# Side-chain swaps in a minibinder against a YCII-related domain

The target is a bacterial YCII-related domain-containing protein.

Target sequence: MKQYLLSVHDVEGAPTPSDEETQIMFRETGRIIDDMRAAGAWVFAGGLTSPDSATVVRVENGATSMSDGPFAETKEHIAGFWVIKCADLDAALAWAERCAAACGPVEVRPFDDLSQA

Starting binder sequence: MPKVRLSAMELLAIYLSLIRLVDEAHSPDASPERREELRNQIASEKEKLLAAVEDSQRPIVEEMFSIVFRRFNQ

Computed backbone of the complex, before any changes:
């Protein structure tokens, strides 16, 4: 079994779904989670706070500095994610397709699995 | 007090975080006391979020928590 990060992003300027579409998102997301558990694919999921709450910590020549805000100044910031386990990328993409239908675009990133080296 | 308008992705993030509390409550290791604490925590988060969001968003927040509580009670 291999692990994959499925992430959703808050994107400035993206179309705002209706309240009805948002309700469907909650219900479909709940069903996807139940199916992930039933298939043994569930590992972890979480939501992140606004990028305004981020802090970047740097150490240069033994000196620490801290700055407010996200690492990159972009219009797109990670908002939430699922970590799943499944046989291969095709299986991960099938889960991601369901998530994307419910929530909008999903980025799939494989974990570095050194057991396959 | 300024109200906020949350994006769908911000609401999804909160929803996924609340699902983690439901999962803990359903753990075989969760005591009845821990389950009650988690229920009270979810209820407190609902009250805080309803107080913070624009009035136009209160219905979708109510619906989100209704779904979370149904899952909690399963």
């Amino acid at each position: 079994m291999k692990q994959y990060l499925l992430s959703v992003h808050d994107v400035e300027g993206a179309p705002t779904p209706s309240d009805e579409e948002t309700q469907i998102m909650f219900r479909e997301t709940g069903r996807i989670i139940d199916d992930m558990r039933a298939a043994g694919a569930w590992v972890f999921a979480g939501g992140l706070t606004s990028p305004d709450s981020a802090t970047v910590v740097r150490v240069e020549n033994g000196a620490t500095s801290m700055s407010d805000g996200p690492f990159a100044e972009t219009k797109e910031h990670i908002a939430g994610f699922w970590v799943i386990k499944c046989a291969d990328l095709d299986a991960a993409l099938a889960w991601a397709e369901r998530c994307a239908a419910a929530c909008g675009p999903v980025e799939v990133r494989p974990f570095d699995d050194l057991s396959q080296a | 007090m300024p109200k906020v308008r949350l994006s769908a992705m911000e609401l999804l993030a909160i929803y996924l975080s609340l699902i983690r509390l439901v999962d803990e409550a359903h753990s075989p290791d969760a005591s009845p006391e821990r389950r009650e604490e988690l229920r009270n925590q979810i209820a407190s988060e609902k009250e805080k979020l309803l107080a913070a969001v624009e009035d136009s968003q209160r219905p979708i927040v109510e619906e989100m928590f209704s779904i979370v509580f149904r899952r909690f009670n399963q």

All structures and effects on binding described here come from a computer model's assessment of the interface, not from measurement.

## 1. Y15→K

Y15, in the binder's first helix, lies against target F26 and T29 and hydrogen-bonds to the backbone of F26. Swapping it for lysine is predicted to impair binding, so the starting design remains the reference, the best design so far and the basis for the next candidate.

K15 keeps both interactions with F26 and forms a hydrogen bond to T29 in place of packing against it. The likely cost is the aromatic ring, whose broad face covers this target helix better than a flexible, charged chain can.

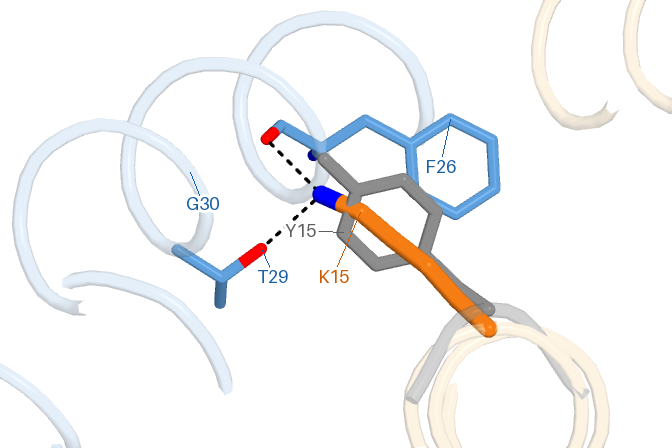
Binder Y15→K beside target F26, T29 and G30, with the old side chain in gray, the new one in orange and the target residues in blue. These views use one predicted model apiece and draw its polar contacts as dashes; a bond that most other predictions lack is treated as absent in the text.

## 2. I60→A

In the binder's third helix, I60 touches target T22, Q23 and F26. The candidate with alanine here is favored by the calculation and becomes the reference.

A60 touches only T22, but elsewhere binder R5 gains a salt bridge to target D19, and binder I67 meets target R27. A smaller side chain may let the neighboring surfaces settle together, which would repay the loss of local contact.

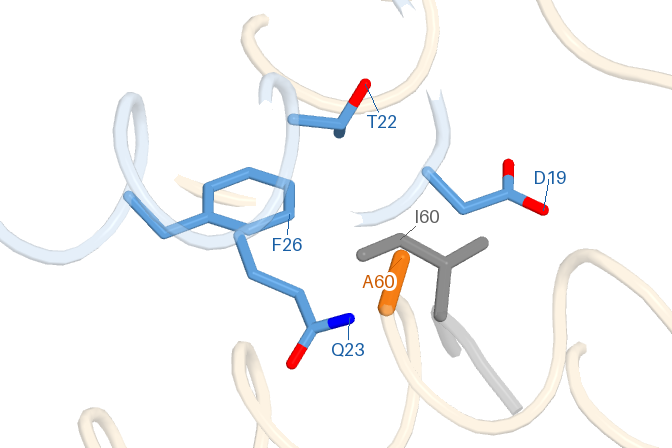
Binder I60→A with target D19, T22, Q23 and F26.

## 3. A8→Y

Binder A8, near the start of the first helix, rests against target P17 and M25. Tyrosine in its place is predicted to diminish binding greatly, and the swap is dropped.

Y8 keeps those partners, adds target T22 and C103, and hydrogen-bonds to the backbone of target A102. The added contacts do not explain the result. One possibility is that so large a ring strains the fit in a space suited to a methyl group.

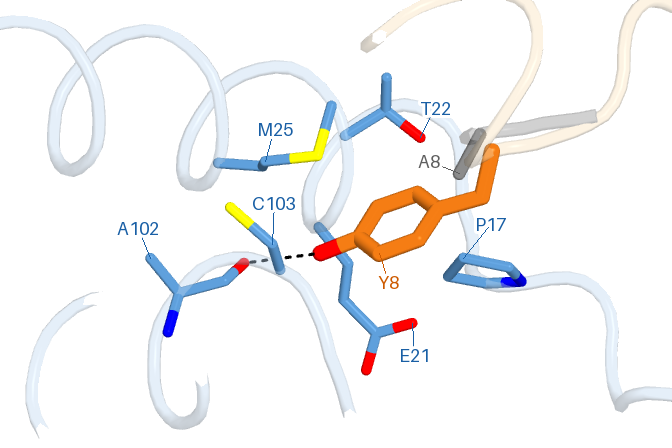
Binder A8→Y among target P17, E21, T22, M25, A102 and C103.

## 4. A13→L

This swap puts leucine at binder A13, a first-helix residue that sits against G47 in a target strand. The candidate is far inferior by the score, and alanine stays.

The model cannot place this binder on the target with confidence, so there are no new contacts to interpret. Because glycine has no side chain, a helix can approach it very closely, and leucine probably needs more room than that approach leaves.

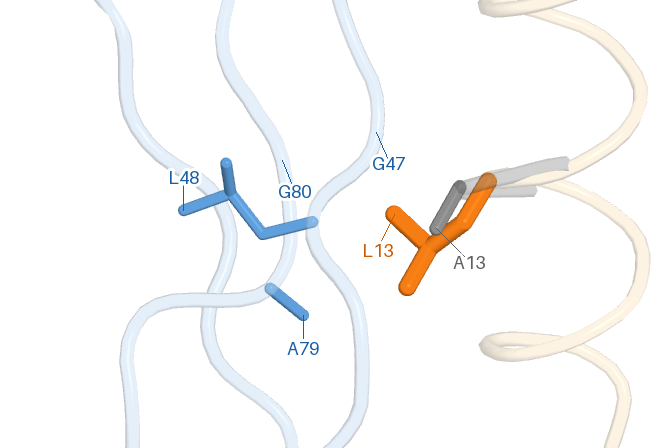
Binder A13→L with target G47, L48, A79 and G80.

## 5. R71→L

R71, in the binder's third helix, forms a salt bridge with target D34, touches target G30 and hydrogen-bonds to its backbone. Replacing it with leucine is predicted to improve binding, and L71 joins A60 in the reference.

Leucine trades those interactions for contact with target I33. Binder I19 also reaches I33, and binder Y15 gains hydrogen bonds to target T29 and the G30 backbone. Farther away, target D10 loses a hydrogen bond from binder S7 but is relieved of the nearby like charge of binder E10. Nonpolar cover for I33 is a plausible source of the gain, though these other shifts may contribute.

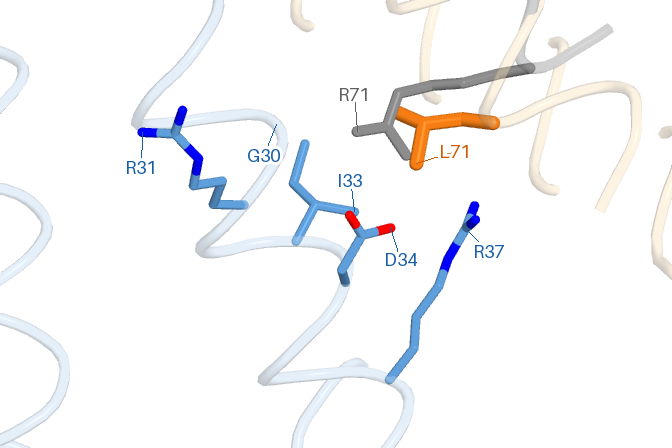
Binder R71→L alongside target G30, R31, I33, D34 and R37.

## 6. A8→G

In the current reference, the methyl group of binder A8 leans on P17 in a target loop. The swap to glycine is disfavored by the calculation and is not kept.

G8 only grazes target P17, T22 and M25. Glycine removes a small packing surface and tends to destabilize helices, and either effect could matter. Taken with the tyrosine result, this suggests that the position needs a side chain, but a small one.

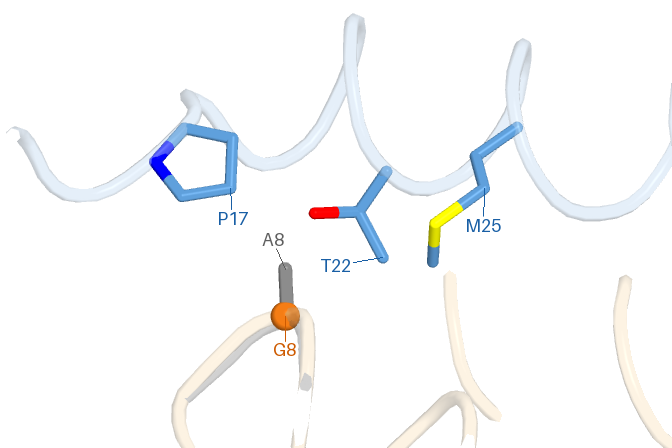
Binder A8→G near target P17, T22 and M25.

## 7. M9→K

Binder M9 extends from the first helix along target strand residues V8, H9 and D10. With lysine here, predicted binding is about the same, and the reference keeps methionine.

K9 still touches D10 and now hydrogen-bonds to the backbone of H9, while the packing against V8 and H9 disappears. Both side chains are long and flexible, and the new polar interaction may make up for the lost nonpolar contact.

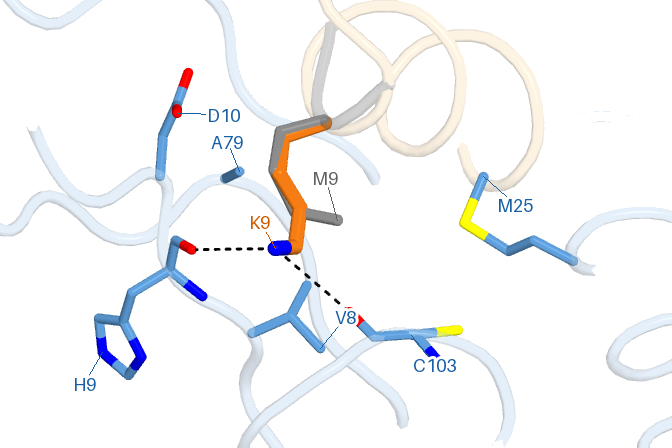
Binder M9→K with target V8, H9, D10, M25, A79 and C103.

## 8. I67→V

I67, in the binder's third helix, contacts target F26 and R27. Shortening it to valine is predicted to boost binding, so the reference now carries A60, V67 and L71.

V67 itself makes only glancing contact with target F26, R27 and G30. The gains appear on the binder's first helix, where Y15 now packs against target T29, I19 against target A45, and D23 against target F44. As at position 60, trimming the third helix seems to let other parts of the binder sit closer.

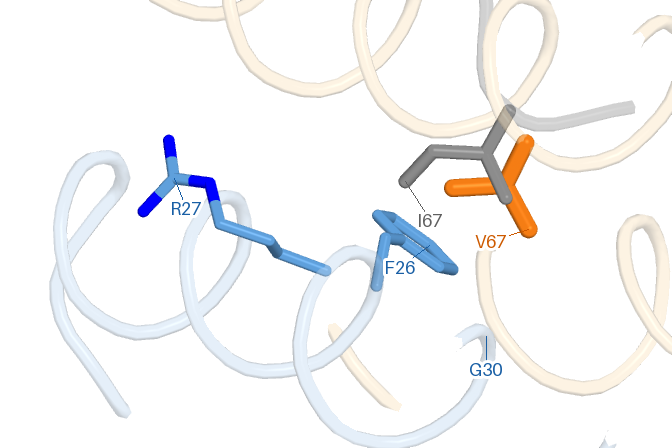
Binder I67→V beside target F26, R27 and G30.

## 9. D23→M

Binder D23, in the first helix, forms a salt bridge with target R37 and hydrogen bonds with target W42 and the A45 backbone. It also lies against W42 and target F44. The methionine candidate is inferior by the score, leaving the reference as it is.

Of these interactions, M23 retains only the packing against W42. Binder Q74 picks up a hydrogen bond to R37, but this apparently cannot replace a carboxylate that both pairs with a positive charge and accepts hydrogen bonds.

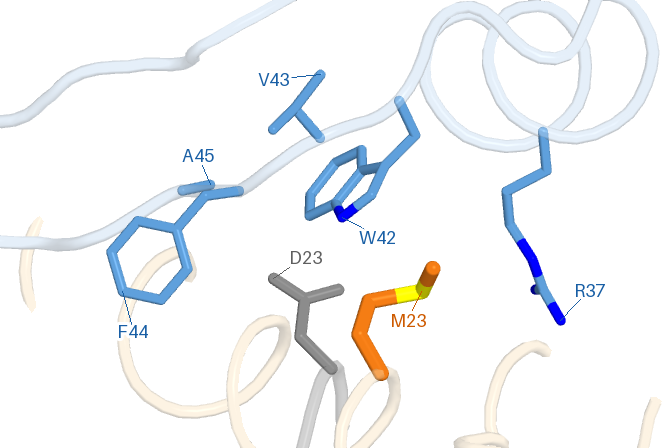
Binder D23→M with target R37, W42, V43, F44 and A45.

## 10. R5→M

R5, in the loop before the binder's first helix, makes a salt bridge with target D19. The calculation is essentially indifferent to methionine here, and arginine is retained.

M5 has no persistent contact with the target, while D19 gains a hydrogen bond to the backbone of binder A60. That bond may compensate, or the salt bridge may be worth little to begin with, as is common for charge pairs on flexible loops.

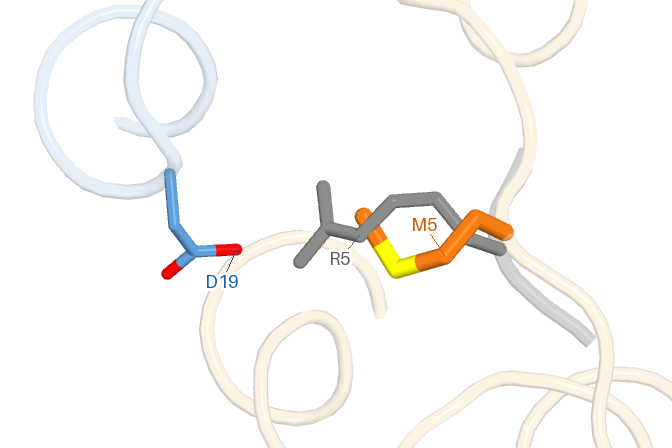
Binder R5→M and target D19.

## 11. Y15→F

Binder Y15 now lies against target F26 and T29, with hydrogen bonds to T29 and the backbone of target G30. Phenylalanine, which lacks only the hydroxyl group, leaves predicted binding nearly unchanged. The reference keeps tyrosine.

F15 loses the hydrogen bonds but still covers F26 and T29, and it also reaches target I33. Lysine at this position made hydrogen bonds without a ring and was disfavored, so the ring appears to be the more valuable part of tyrosine.

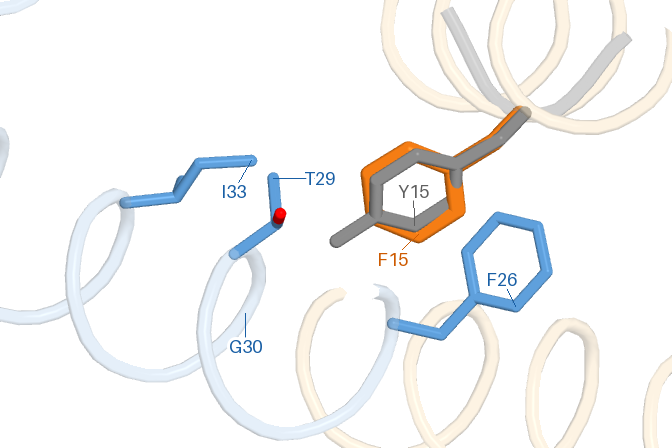
Binder Y15→F with target F26, T29, G30 and I33.

## 12. L71→T

Binder L71 packs against target I33 and R37, and its backbone hydrogen-bonds to R37. A swap to threonine is predicted to impair binding and is set aside.

T71 scarcely reaches target D34 and R37. Binder Y15 also shifts, gaining contact with I33 but losing its interactions with target T29 and G30. Threonine is probably too short and polar to stand in for leucine over I33, and the effect seems to spread to the first helix.

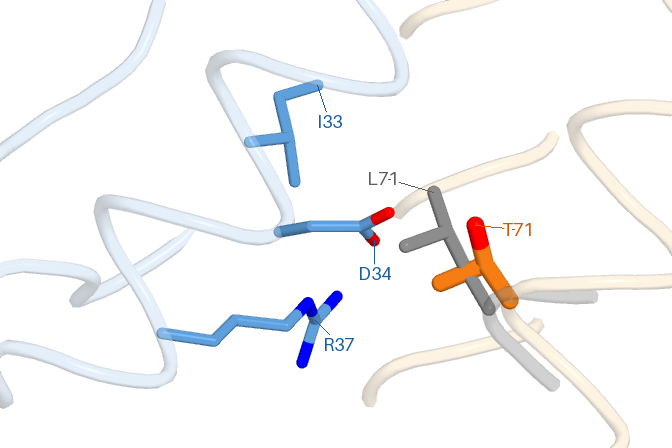
Binder L71→T near target I33, D34 and R37.

## 13. I19→M

From the binder's first helix, I19 touches a nonpolar patch made of target I33, W42 and A45. The methionine candidate is about level with the reference by the score and is not carried forward.

M19 keeps I33 and W42 but loses A45, which binder L16 now contacts. Binder D23 gives up its contact with target F44 and its hydrogen bond to A45. The gains and losses seem to cancel, suggesting that the patch accepts hydrophobic side chains of more than one shape.

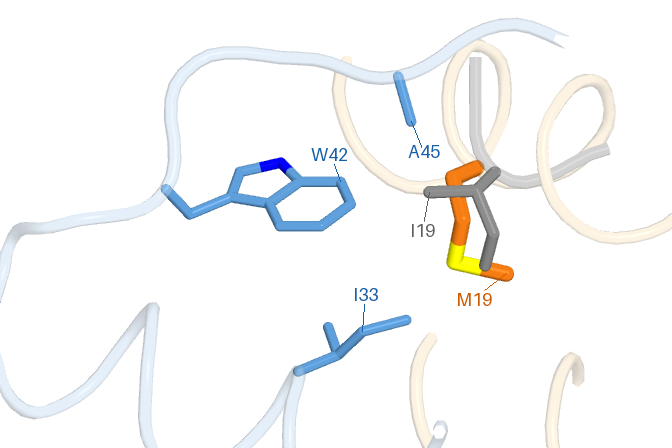
Binder I19→M among target I33, W42 and A45.

## 14. Q57→L

Q57, in the binder's third helix, only brushes target D19. Leucine here is neither favored nor disfavored by the calculation, so glutamine stays.

L57 makes fuller contact with D19, and binder R20 gains contact with target A45. A nonpolar side chain has little to offer a charged aspartate, which may be why the closer approach brings no predicted benefit.

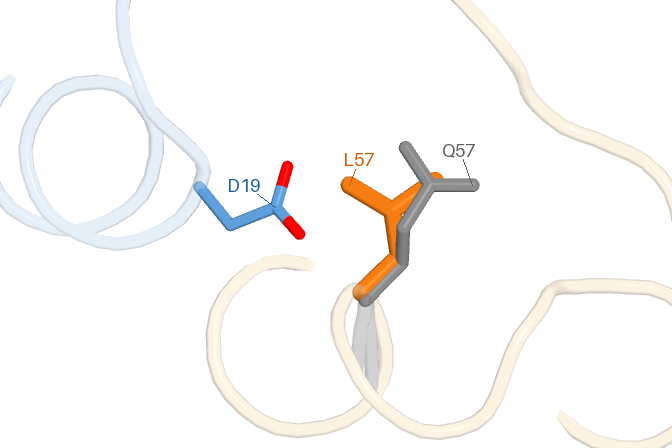
Binder Q57→L beside target D19.

## 15. D23→L

Leucine is close in shape to binder D23, which pairs with target R37, hydrogen-bonds to target W42 and A45, and touches W42 and F44. The swap is predicted to diminish binding, and the reference stands.

L23 preserves the packing against both aromatic residues but makes none of the polar interactions, which points to the carboxylate as the important feature. As with methionine, binder M9 and L11 also lose target contacts, so the cost may extend along the helix.

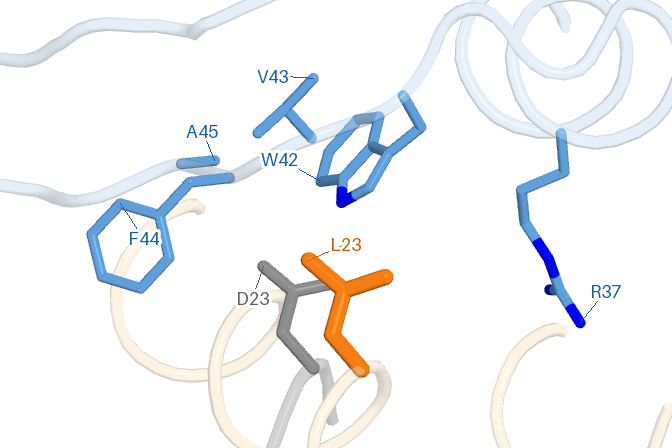
Binder D23→L alongside target R37, W42, V43, F44 and A45.

## 16. L71→I

This candidate places isoleucine at binder L71, which touches target I33 and R37 and accepts a backbone hydrogen bond from R37. Predicted binding hardly changes, and leucine is kept.

I71 holds on to I33 alone. Leucine and isoleucine both pack against that residue, whereas the less favored arginine and threonine do not. Hydrophobic contact with I33 therefore looks like the main job of this position.

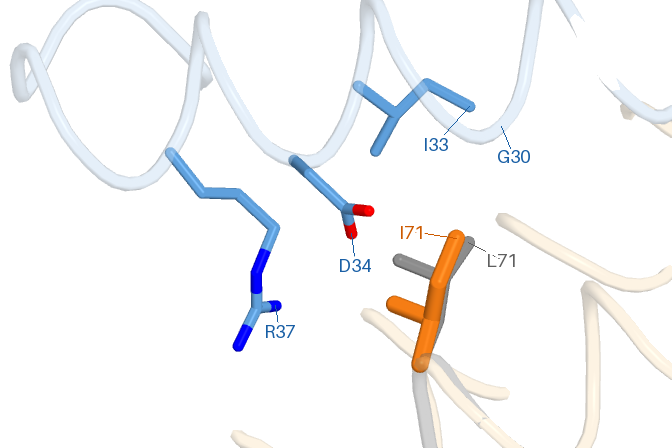
Binder L71→I with target G30, I33, D34 and R37.

## 17. L16→A

Binder L16 reaches from the middle of the first helix to G80 and W82 in a target strand. Cutting it back to alanine is strongly disfavored by the calculation, and the swap is discarded.

A16 touches only target G46, and binder M9 loses its packing against target V8, H9 and A79. Leucine probably acts as a hydrophobic anchor, whose removal leaves a gap over W82 and alters how the helix lies on the strands.

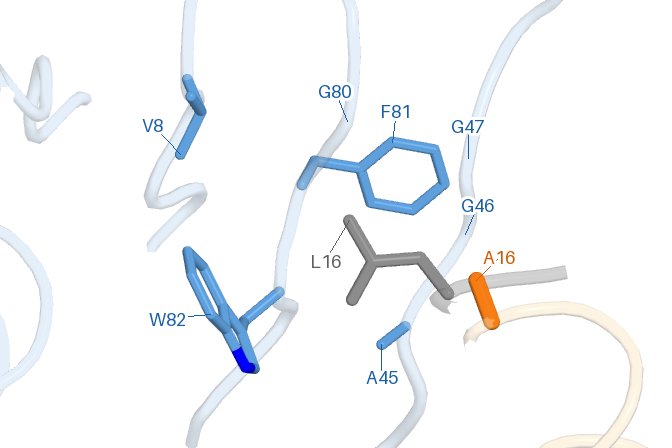
Binder L16→A with target V8, A45, G46, G47, G80, F81 and W82.

## 18. D23→I

Here isoleucine replaces binder D23, the polar partner of target R37, W42 and the A45 backbone, and a neighbor of target F44. By the score this candidate is inferior, so aspartate remains.

I23 packs against W42, F44 and A45 without forming a salt bridge or hydrogen bond. Methionine, leucine and isoleucine cover this site to different extents, yet all are disfavored. Their shared lack of a carboxylate is the simplest explanation.

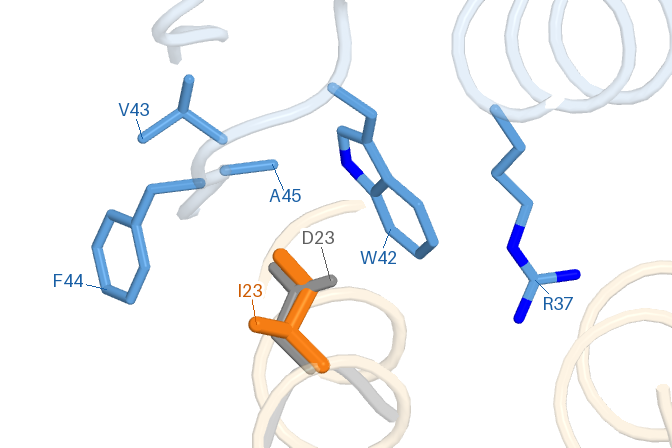
Binder D23→I beside target R37, W42, V43, F44 and A45.

## The resulting design and what the target wants

The best design of the series carries I60→A, I67→V and R71→L, all in the third helix. It is far superior to the starting design by the score, and its interface is modelled with confidence.

Final binder sequence: MPKVRLSAMELLAIYLSLIRLVDEAHSPDASPERREELRNQIASEKEKLLAAVEDSQRPAVEEMFSVVFRLFNQ

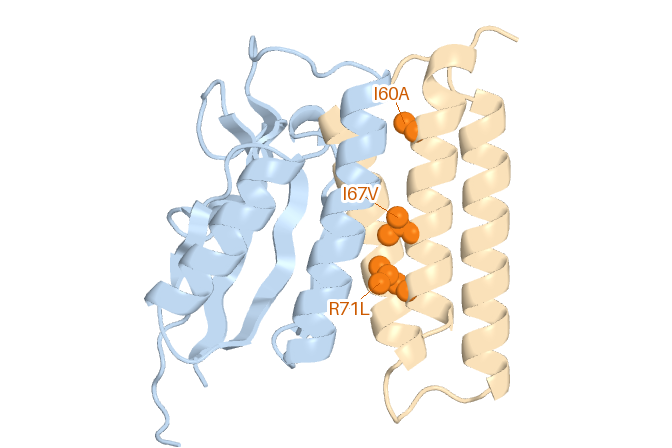
The whole final complex, with the target in pale blue, the binder in pale orange and the changed side chains A60, V67 and L71 as orange spheres.

The predictions favor a binder whose first helix carries the interface. That helix does best with a substantial hydrophobic side chain at position 16, against target G80 and W82, and an aromatic ring at 15, over target F26 and T29. Aspartate is preferred at 23, where it meets target R37, W42 and the A45 backbone. Alanine suits the apparently tight spaces at binder positions 8 and 13.

On the third helix, the predictions favor small side chains facing the target helix around F26, namely alanine at 60 and valine at 67, together with leucine or isoleucine at 71 to cover target I33. There is more freedom elsewhere in the binder, since methionine at 5 or 19, lysine at 9 and leucine at 57 each make little predicted difference.

The swaps most strongly disfavored are those that add bulk at binder position 8 or 13 or cut back L16. The calculation also argues against glycine at 8, lysine at 15, nonpolar replacements for D23, and arginine or threonine at 71.